Mutating a minibinder against UPF0122 protein DEW35_01085

The target is UPF0122 protein DEW35_01085 from an Oscillospiraceae bacterium.

Target sequence: MAEKNLLLGSLNDVYGEFLSDKQRRIVSAYYDEDLSLAEIAENENITRQAVLDLIKRASAKLNGLEKKYGYLDKFLSLKALSEKVKSGDKTALRKMLDIIDDI

Starting binder sequence: MDEEEEREKERRAFFRRGRPVIEIFFDAIYSYAGDTEGGERFRKILRAFLERAMEYLEKMSSANSSEQRKYYKELIKEELRELVEAVMRQ

Co-folded model of the target and the binder:
């Protein structure tokens, strides 16, 4: 895999409670810990193909949740606005309040 | 999945989303306040607001109904609005 989608680790942080414990653990191992499919398969005592299938299904669910709710996008917007506040633009605080009305 | 397991998962998900929001606000405002003498007093006030917001978040995460969760969610939002208005008045 030429590039892992670093966003999926963040999606797992936001939505992981909607996944099974096994799905959440394997997604974290793959995207956060950068373990190979072979290493995960060995650790979980399943085949590499089973790991890949599980990651694909979990990733599809995480992406679907973000399409529906947009919570990661809102958190990233809050972080960006918070950096503006830290640099002296306190008017960004009101924009942050507008975002939390949707959370 | 039984109702208790589902409720527990909702509590964990809710705590995970709410805590970072509160922390982002307080970190931004805390950093903004600076190290002046007025900034020190403001930071003490901010910590008190943070403690109340985190208490409401914990009550929200342990609530048994969506109505109770909504009540504490609105209390957290009110605390944040008051804090922002205090900053804007400086």

All structures here are computed, and each verdict on binding is a prediction from their interfaces rather than a measurement.

Round 1. The binder mutations I29→R and K77→E bring a large predicted loss, and the starting design is retained. Binder I29 originally rests against target L93, while binder K77 hydrogen-bonds to the backbone of target I100 and D101. The variant cannot be placed reliably, so its contacts are unknown. Arginine may be a poor partner for a leucine, and glutamate could repel D101, but their effects cannot be separated.

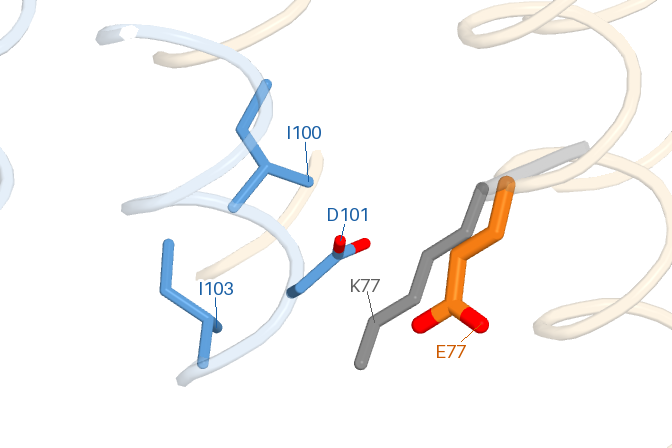
K77→E near target I100, D101 and I103, with the old side chain in gray, the new one in orange and target residues in blue. The close-ups each come from a single predicted structure, whose polar contacts are dashed; some don't hold up in repeat predictions, and the text doesn't count them.

Round 2. Together, F25→V and V87→E are expected to reduce affinity sharply, and both are discarded. Binder F25, in helix 1, lies against target M96, L97 and I100, and binder V87, in helix 3, meets target L93. No trustworthy complex emerges for the variant. Shrinking the ring probably leaves a hydrophobic gap, while glutamate would put a charge beside a nonpolar surface.

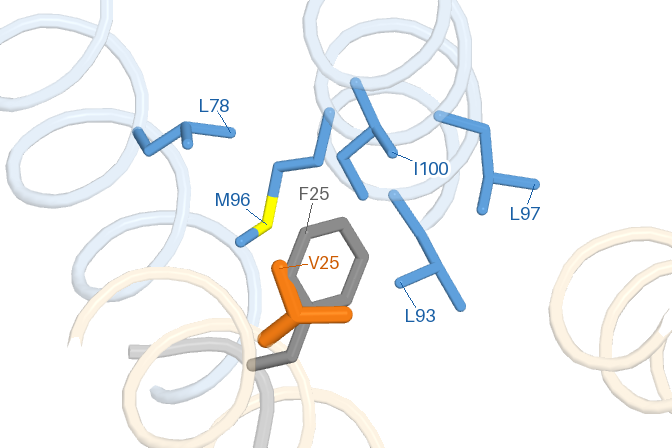
F25→V among target L78, L93, M96, L97 and I100.

Round 3. With K9→T, predicted affinity is essentially unchanged, and the mutation is not kept. The binder's lysine only grazes target E17 and L19, whereas threonine sits against target E17 and F18. Closer contact at this end of helix 1 does not necessarily yield a gain.

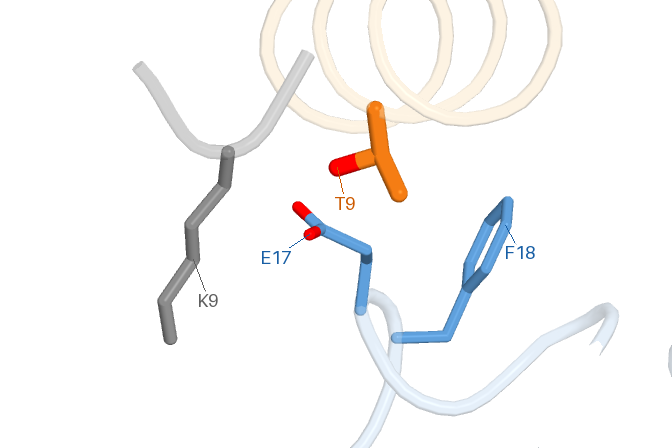
K9→T beside target E17 and F18, with the earlier binder overlaid on the new pose.

Round 4. The variant with K9→P and R16→G is expected to be a weaker binder and is set aside. Proline reaches target Y69 and Y71, but glycine gives up binder R16's contact with target E17 and its hydrogen bond to the backbone of target D13. Binder R17 also loses target Y71, and binder K77 its bond to target D101. Proline and glycine both tend to destabilize helices, which may compound these losses.

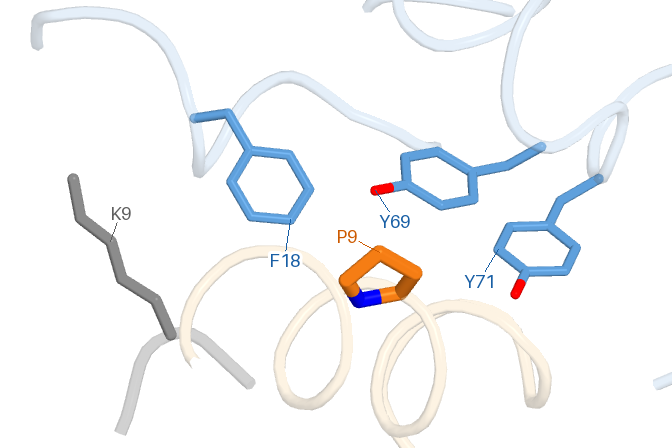
K9→P with target F18, Y69 and Y71, the earlier binder superimposed on the new pose.

Round 5. Predicted affinity decreases steeply with R17→E and F25→R, so neither is adopted. In the starting design, binder R17 leans on target Y71 and F75, and binder F25 covers target M96, L97 and I100. The variant's placement is too uncertain to interpret. Burying arginine in that hydrophobic patch would probably be costly, although the glutamate may contribute too.

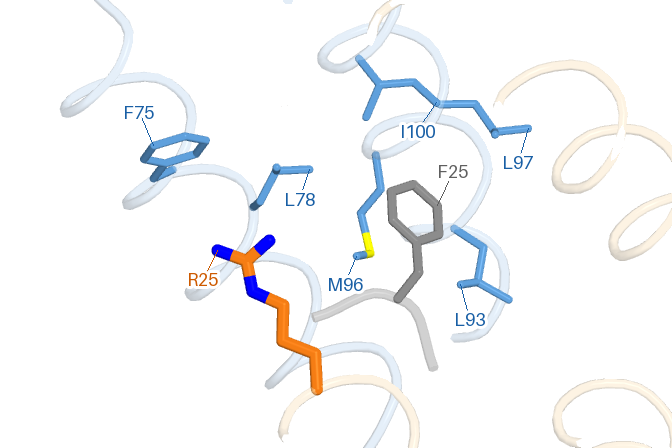
F25→R near target L93, M96, L97 and I100, with the variant overlaid on the earlier design's pose.

Round 6. K77→R leaves the modelled interface about as good as before, and the starting design stays. Like lysine, arginine hydrogen-bonds to the backbone of target I100 and D101, though its close contact shifts from I100 to D101. Binder E10 also meets target F18. The two long, positive side chains appear interchangeable here.

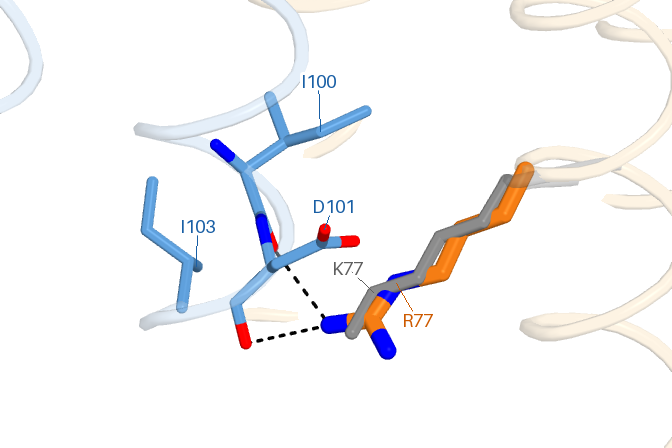
K77→R beside target I100, D101 and I103.

Round 7. R17→N gives a predicted loss and is dropped. The binder's arginine lies against target Y71 and F75, while the shorter asparagine touches target V14 instead. Binder E6, K9 and E10 gain contacts around target F18 and Y69, but binder R16 loses its close fit against target E17, and the salt bridge from binder D27 to target K86 disappears. Asparagine may offer too little surface to engage the aromatic rings.

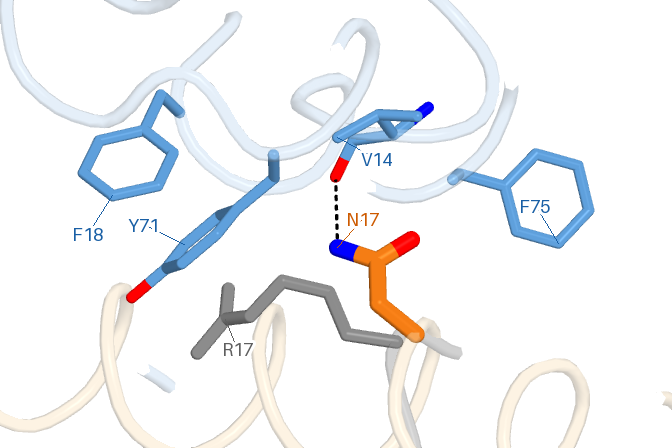
R17→N with target V14, F18, Y71 and F75.

Round 8. The modelled interface deteriorates severely with I24→Y and A28→W, and neither is carried forward. Binder I24 originally fits against target L78 and K79, and binder A28, one helical turn along, against target S82 and V85. The prediction settles on no dependable arrangement for the variant. Two bulky rings probably crowd this closely fitted stretch, though either alone is untested.

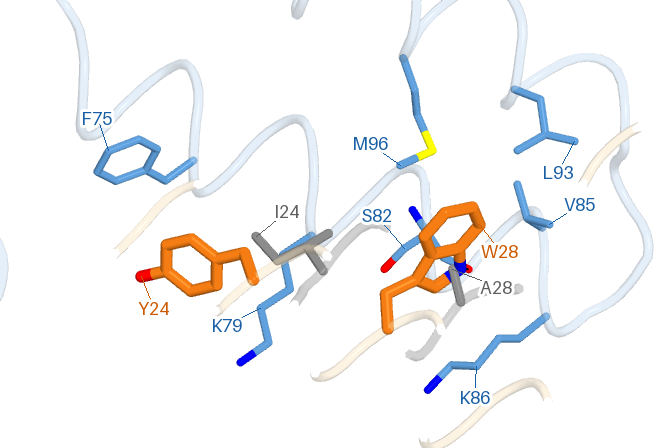
I24→Y and A28→W near target F75, K79, S82, V85 and K86.

Round 9. Combining F25→L with Y32→H produces a large predicted loss, leaving the starting design in place. Binder Y32 normally spans target V85, G88 and K90, close to the hydrophobic patch that binder F25 covers. The variant's binding geometry is unresolved. Leucine remains hydrophobic and histidine remains aromatic, but both are smaller than the residues they replace, suggesting that size and shape matter at one or both positions.

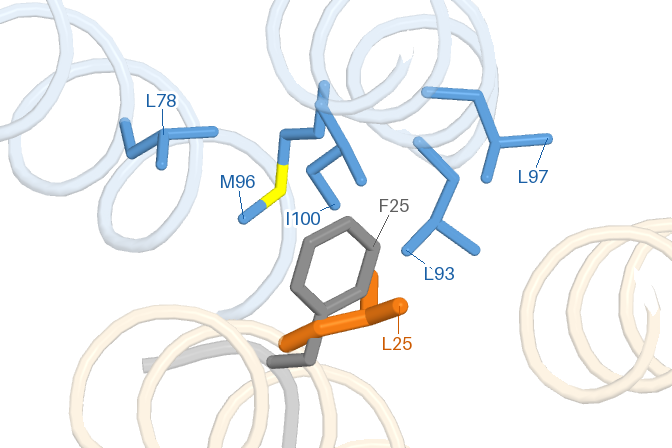
F25→L among target L78, L93, M96, L97 and I100.

Round 10. T36→L and K77→M are expected to enhance affinity, and this variant becomes the best design so far. Binder position 36, in a loop, has no lasting target contact with either residue. Methionine at 77 gives up lysine's hydrogen bonds but lies against target I100 and D101. Binder V21 gains target I100 and I103, and binder E10 gains target F18. An uncharged chain may settle better here, although an indirect effect of L36 cannot be excluded.

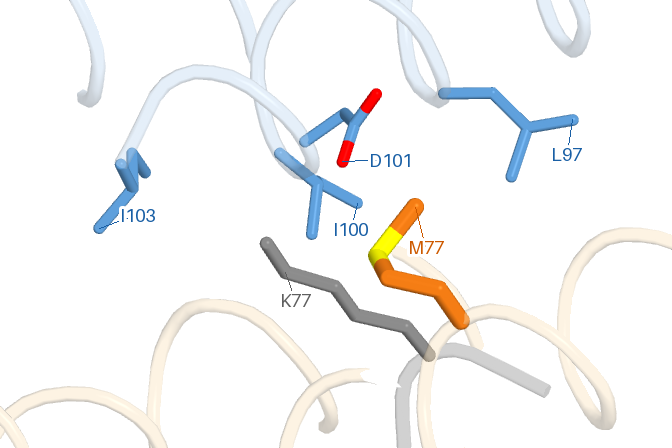
K77→M beside target L97, I100, D101 and I103.

Round 11. M1→P makes no appreciable difference to predicted affinity relative to the best design so far, and is not retained. Neither residue engages the target consistently. Proline is probably tolerated because the binder's first position has no helix to interrupt.

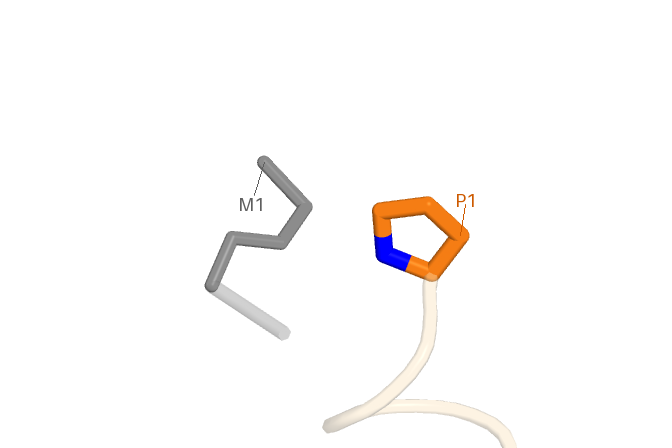
M1→P, with the earlier binder overlaid on the new pose and no target residue near enough to draw.

Round 12. With R17→Y and P20→A, the modelled interface improves, and both join the best design so far. In the preceding model, binder R17 has moved to target D13, V14 and E17, near the like charge of target R24. Tyrosine instead nestles against target Y71 and I103 and hydrogen-bonds to Y71's backbone. Alanine meets target F75, where proline had no stable contact. Binder V21 loses F75, while binder R16 gains a bond to target V14's backbone. Aromatic contact and a more regular helix are both plausible causes.

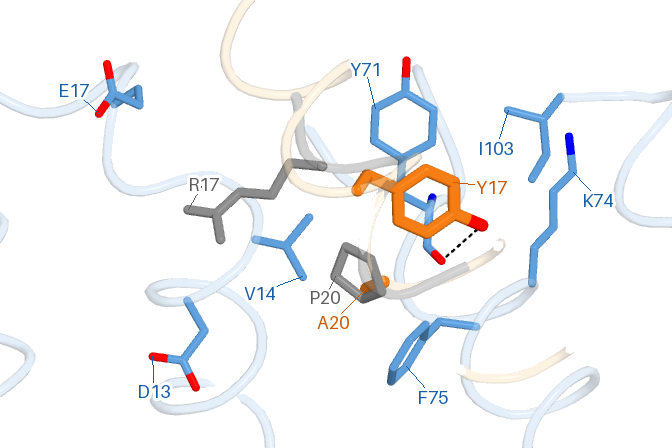
R17→Y and P20→A with target V14, E17, Y71, F75 and I103.

Round 13. Predicted affinity holds roughly steady with R12→Q and S31→G, and the best design so far stands. Glutamine loses binder R12's salt bridge to target E17, and glycine only brushes target K86, which serine touches closely. Binder A28 gains target M96. The lost contacts seem dispensable, perhaps because exposed polar groups interact nearly as well with water.

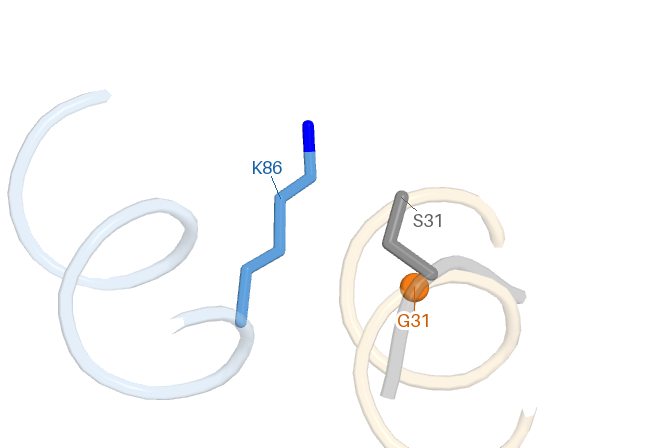
S31→G next to target K86.

Round 14. R81→L yields neither a clear predicted gain nor a loss, so arginine stays. Binder R81, which initially forms a salt bridge with target D101, by now only skims target L97 and D101, and leucine just reaches L97. Binder Y17 loses its hydrogen bond to target Y71, and binder V21 its contact with target I103. Leucine seems too peripheral to add useful burial.

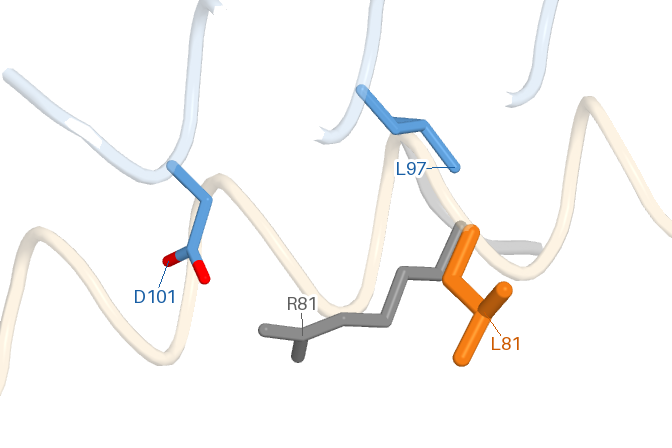
R81→L near target L97 and D101.

Round 15. The V87→I variant is expected to bind about as well as the best design so far, and is not adopted. Both binder residues rest against target K90 and L93 and hydrogen-bond to K90 through their backbone. The extra carbon finds no new partner, and losing the salt bridge from binder E85 to target R94 has no evident net cost.

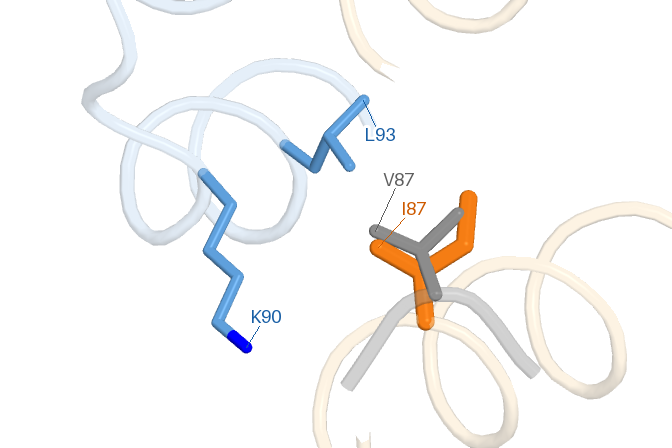
V87→I beside target K90 and L93.

Round 16. Predicted affinity decreases with V21→L and M77→G, and both are rejected. Leucine keeps binder V21's contacts with target L78 and I103 but exchanges I100 for F75. Glycine loses methionine's hold on target I100 and D101, while binder K73 and L80 lose contact with target D101 and L97, respectively. A loosened helix 3 could explain the result, as could crowding at position 21.

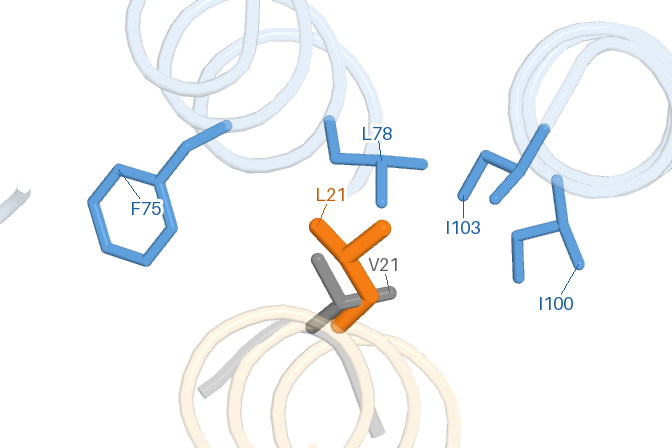
V21→L among target F75, L78, I100 and I103.

Round 17. A20→K and I29→L leave predicted affinity much the same, and neither is kept. Lysine still touches target F75, and leucine still meets target L93. Binder Y17's hydrogen bond to target Y71 disappears, as do contacts from binder V21 to target I103 and binder F25 to target L93. Position 20 apparently has room for a long chain, and position 29 accepts a similar hydrophobic one.

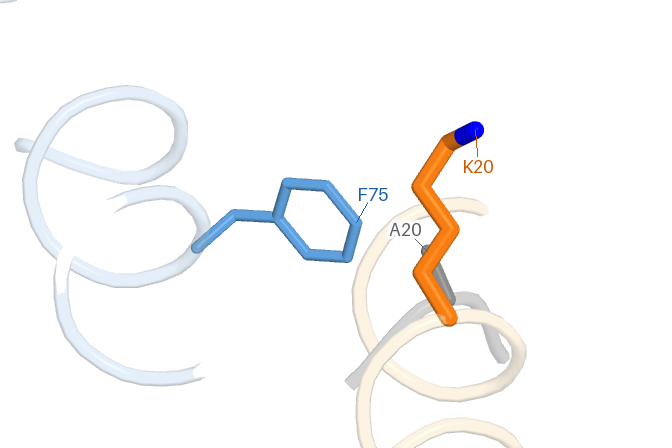
A20→K beside target F75.

Round 18. V21→A gives a predicted gain and is added to the best design so far. The binder's valine presses against target L78, I100 and I103, whereas alanine makes only glancing contact with L78 and I100. Binder Y17 gains target K74 while losing its hydrogen bond to target Y71, and binder K73 gains target I103. The contacts alone do not explain the gain. Alanine may let its neighbors settle closer, or help by favoring a helix more than valine does.

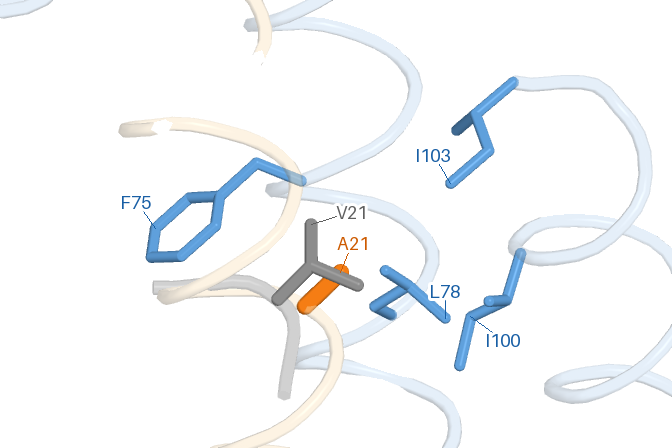
V21→A among target F75, L78, I100 and I103.

Round 19. Introducing E3→F and G18→M has little effect on predicted affinity, and the best design so far is unchanged. Binder position 3 stays clear of the target. Methionine reaches target I100 and I103, which glycine does not, but binder K73 loses I103. One contact may simply substitute for another.

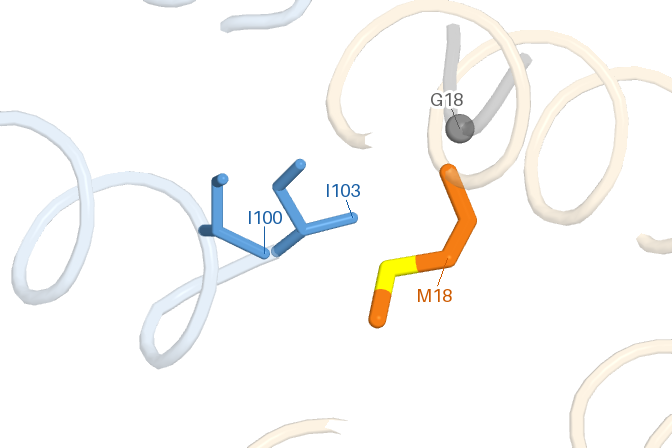
G18→M next to target I100 and I103.

The best design overall comes from round 18 and carries R17→Y, P20→A, V21→A, T36→L and K77→M. Its complex is predicted with confidence, and it is expected to be a much stronger binder than the starting design.

Final binder sequence: MDEEEEREKERRAFFRYGRAAIEIFFDAIYSYAGDLEGGERFRKILRAFLERAMEYLEKMSSANSSEQRKYYKELIMEELRELVEAVMRQ

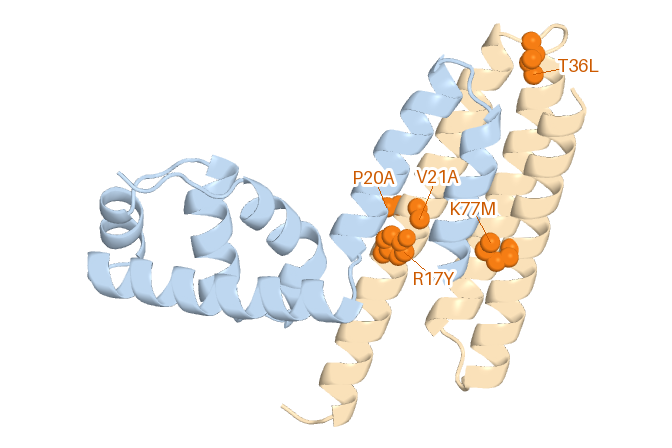
The final complex, with the target in pale blue, the binder in pale orange and side chains that differ from the start as orange spheres.

For this target, the predictions favor a closely fitted hydrophobic face formed by binder helices 1 and 3. Binder F25 covers target L93, M96, L97 and I100, supported by binder I29, L80, V84 and V87. Binder I24 and the small A28 follow the target helix from F75 to V85, and binder Y32 spans target V85, G88 and K90. Aromatic rings at 25 and 32 are worth preserving, though they are only ever changed alongside another mutation.

Nearby, the models favor tyrosine at binder position 17, against target Y71, K74, F75 and I103, with alanine or lysine at 20 and a small alanine at 21. Methionine at 77 suits target I100 and D101. Of the retained mutations, only V21→A is shown to improve the prediction by itself.

The predictions argue against asparagine at binder position 17 and, through paired mutations, against charges at 25, 29 or 87, glutamate at 77, bulky rings at 24 and 28, and new prolines or glycines at 9, 16 or 77. Peripheral salt bridges appear more negotiable, and an added contact does not by itself promise a predicted gain.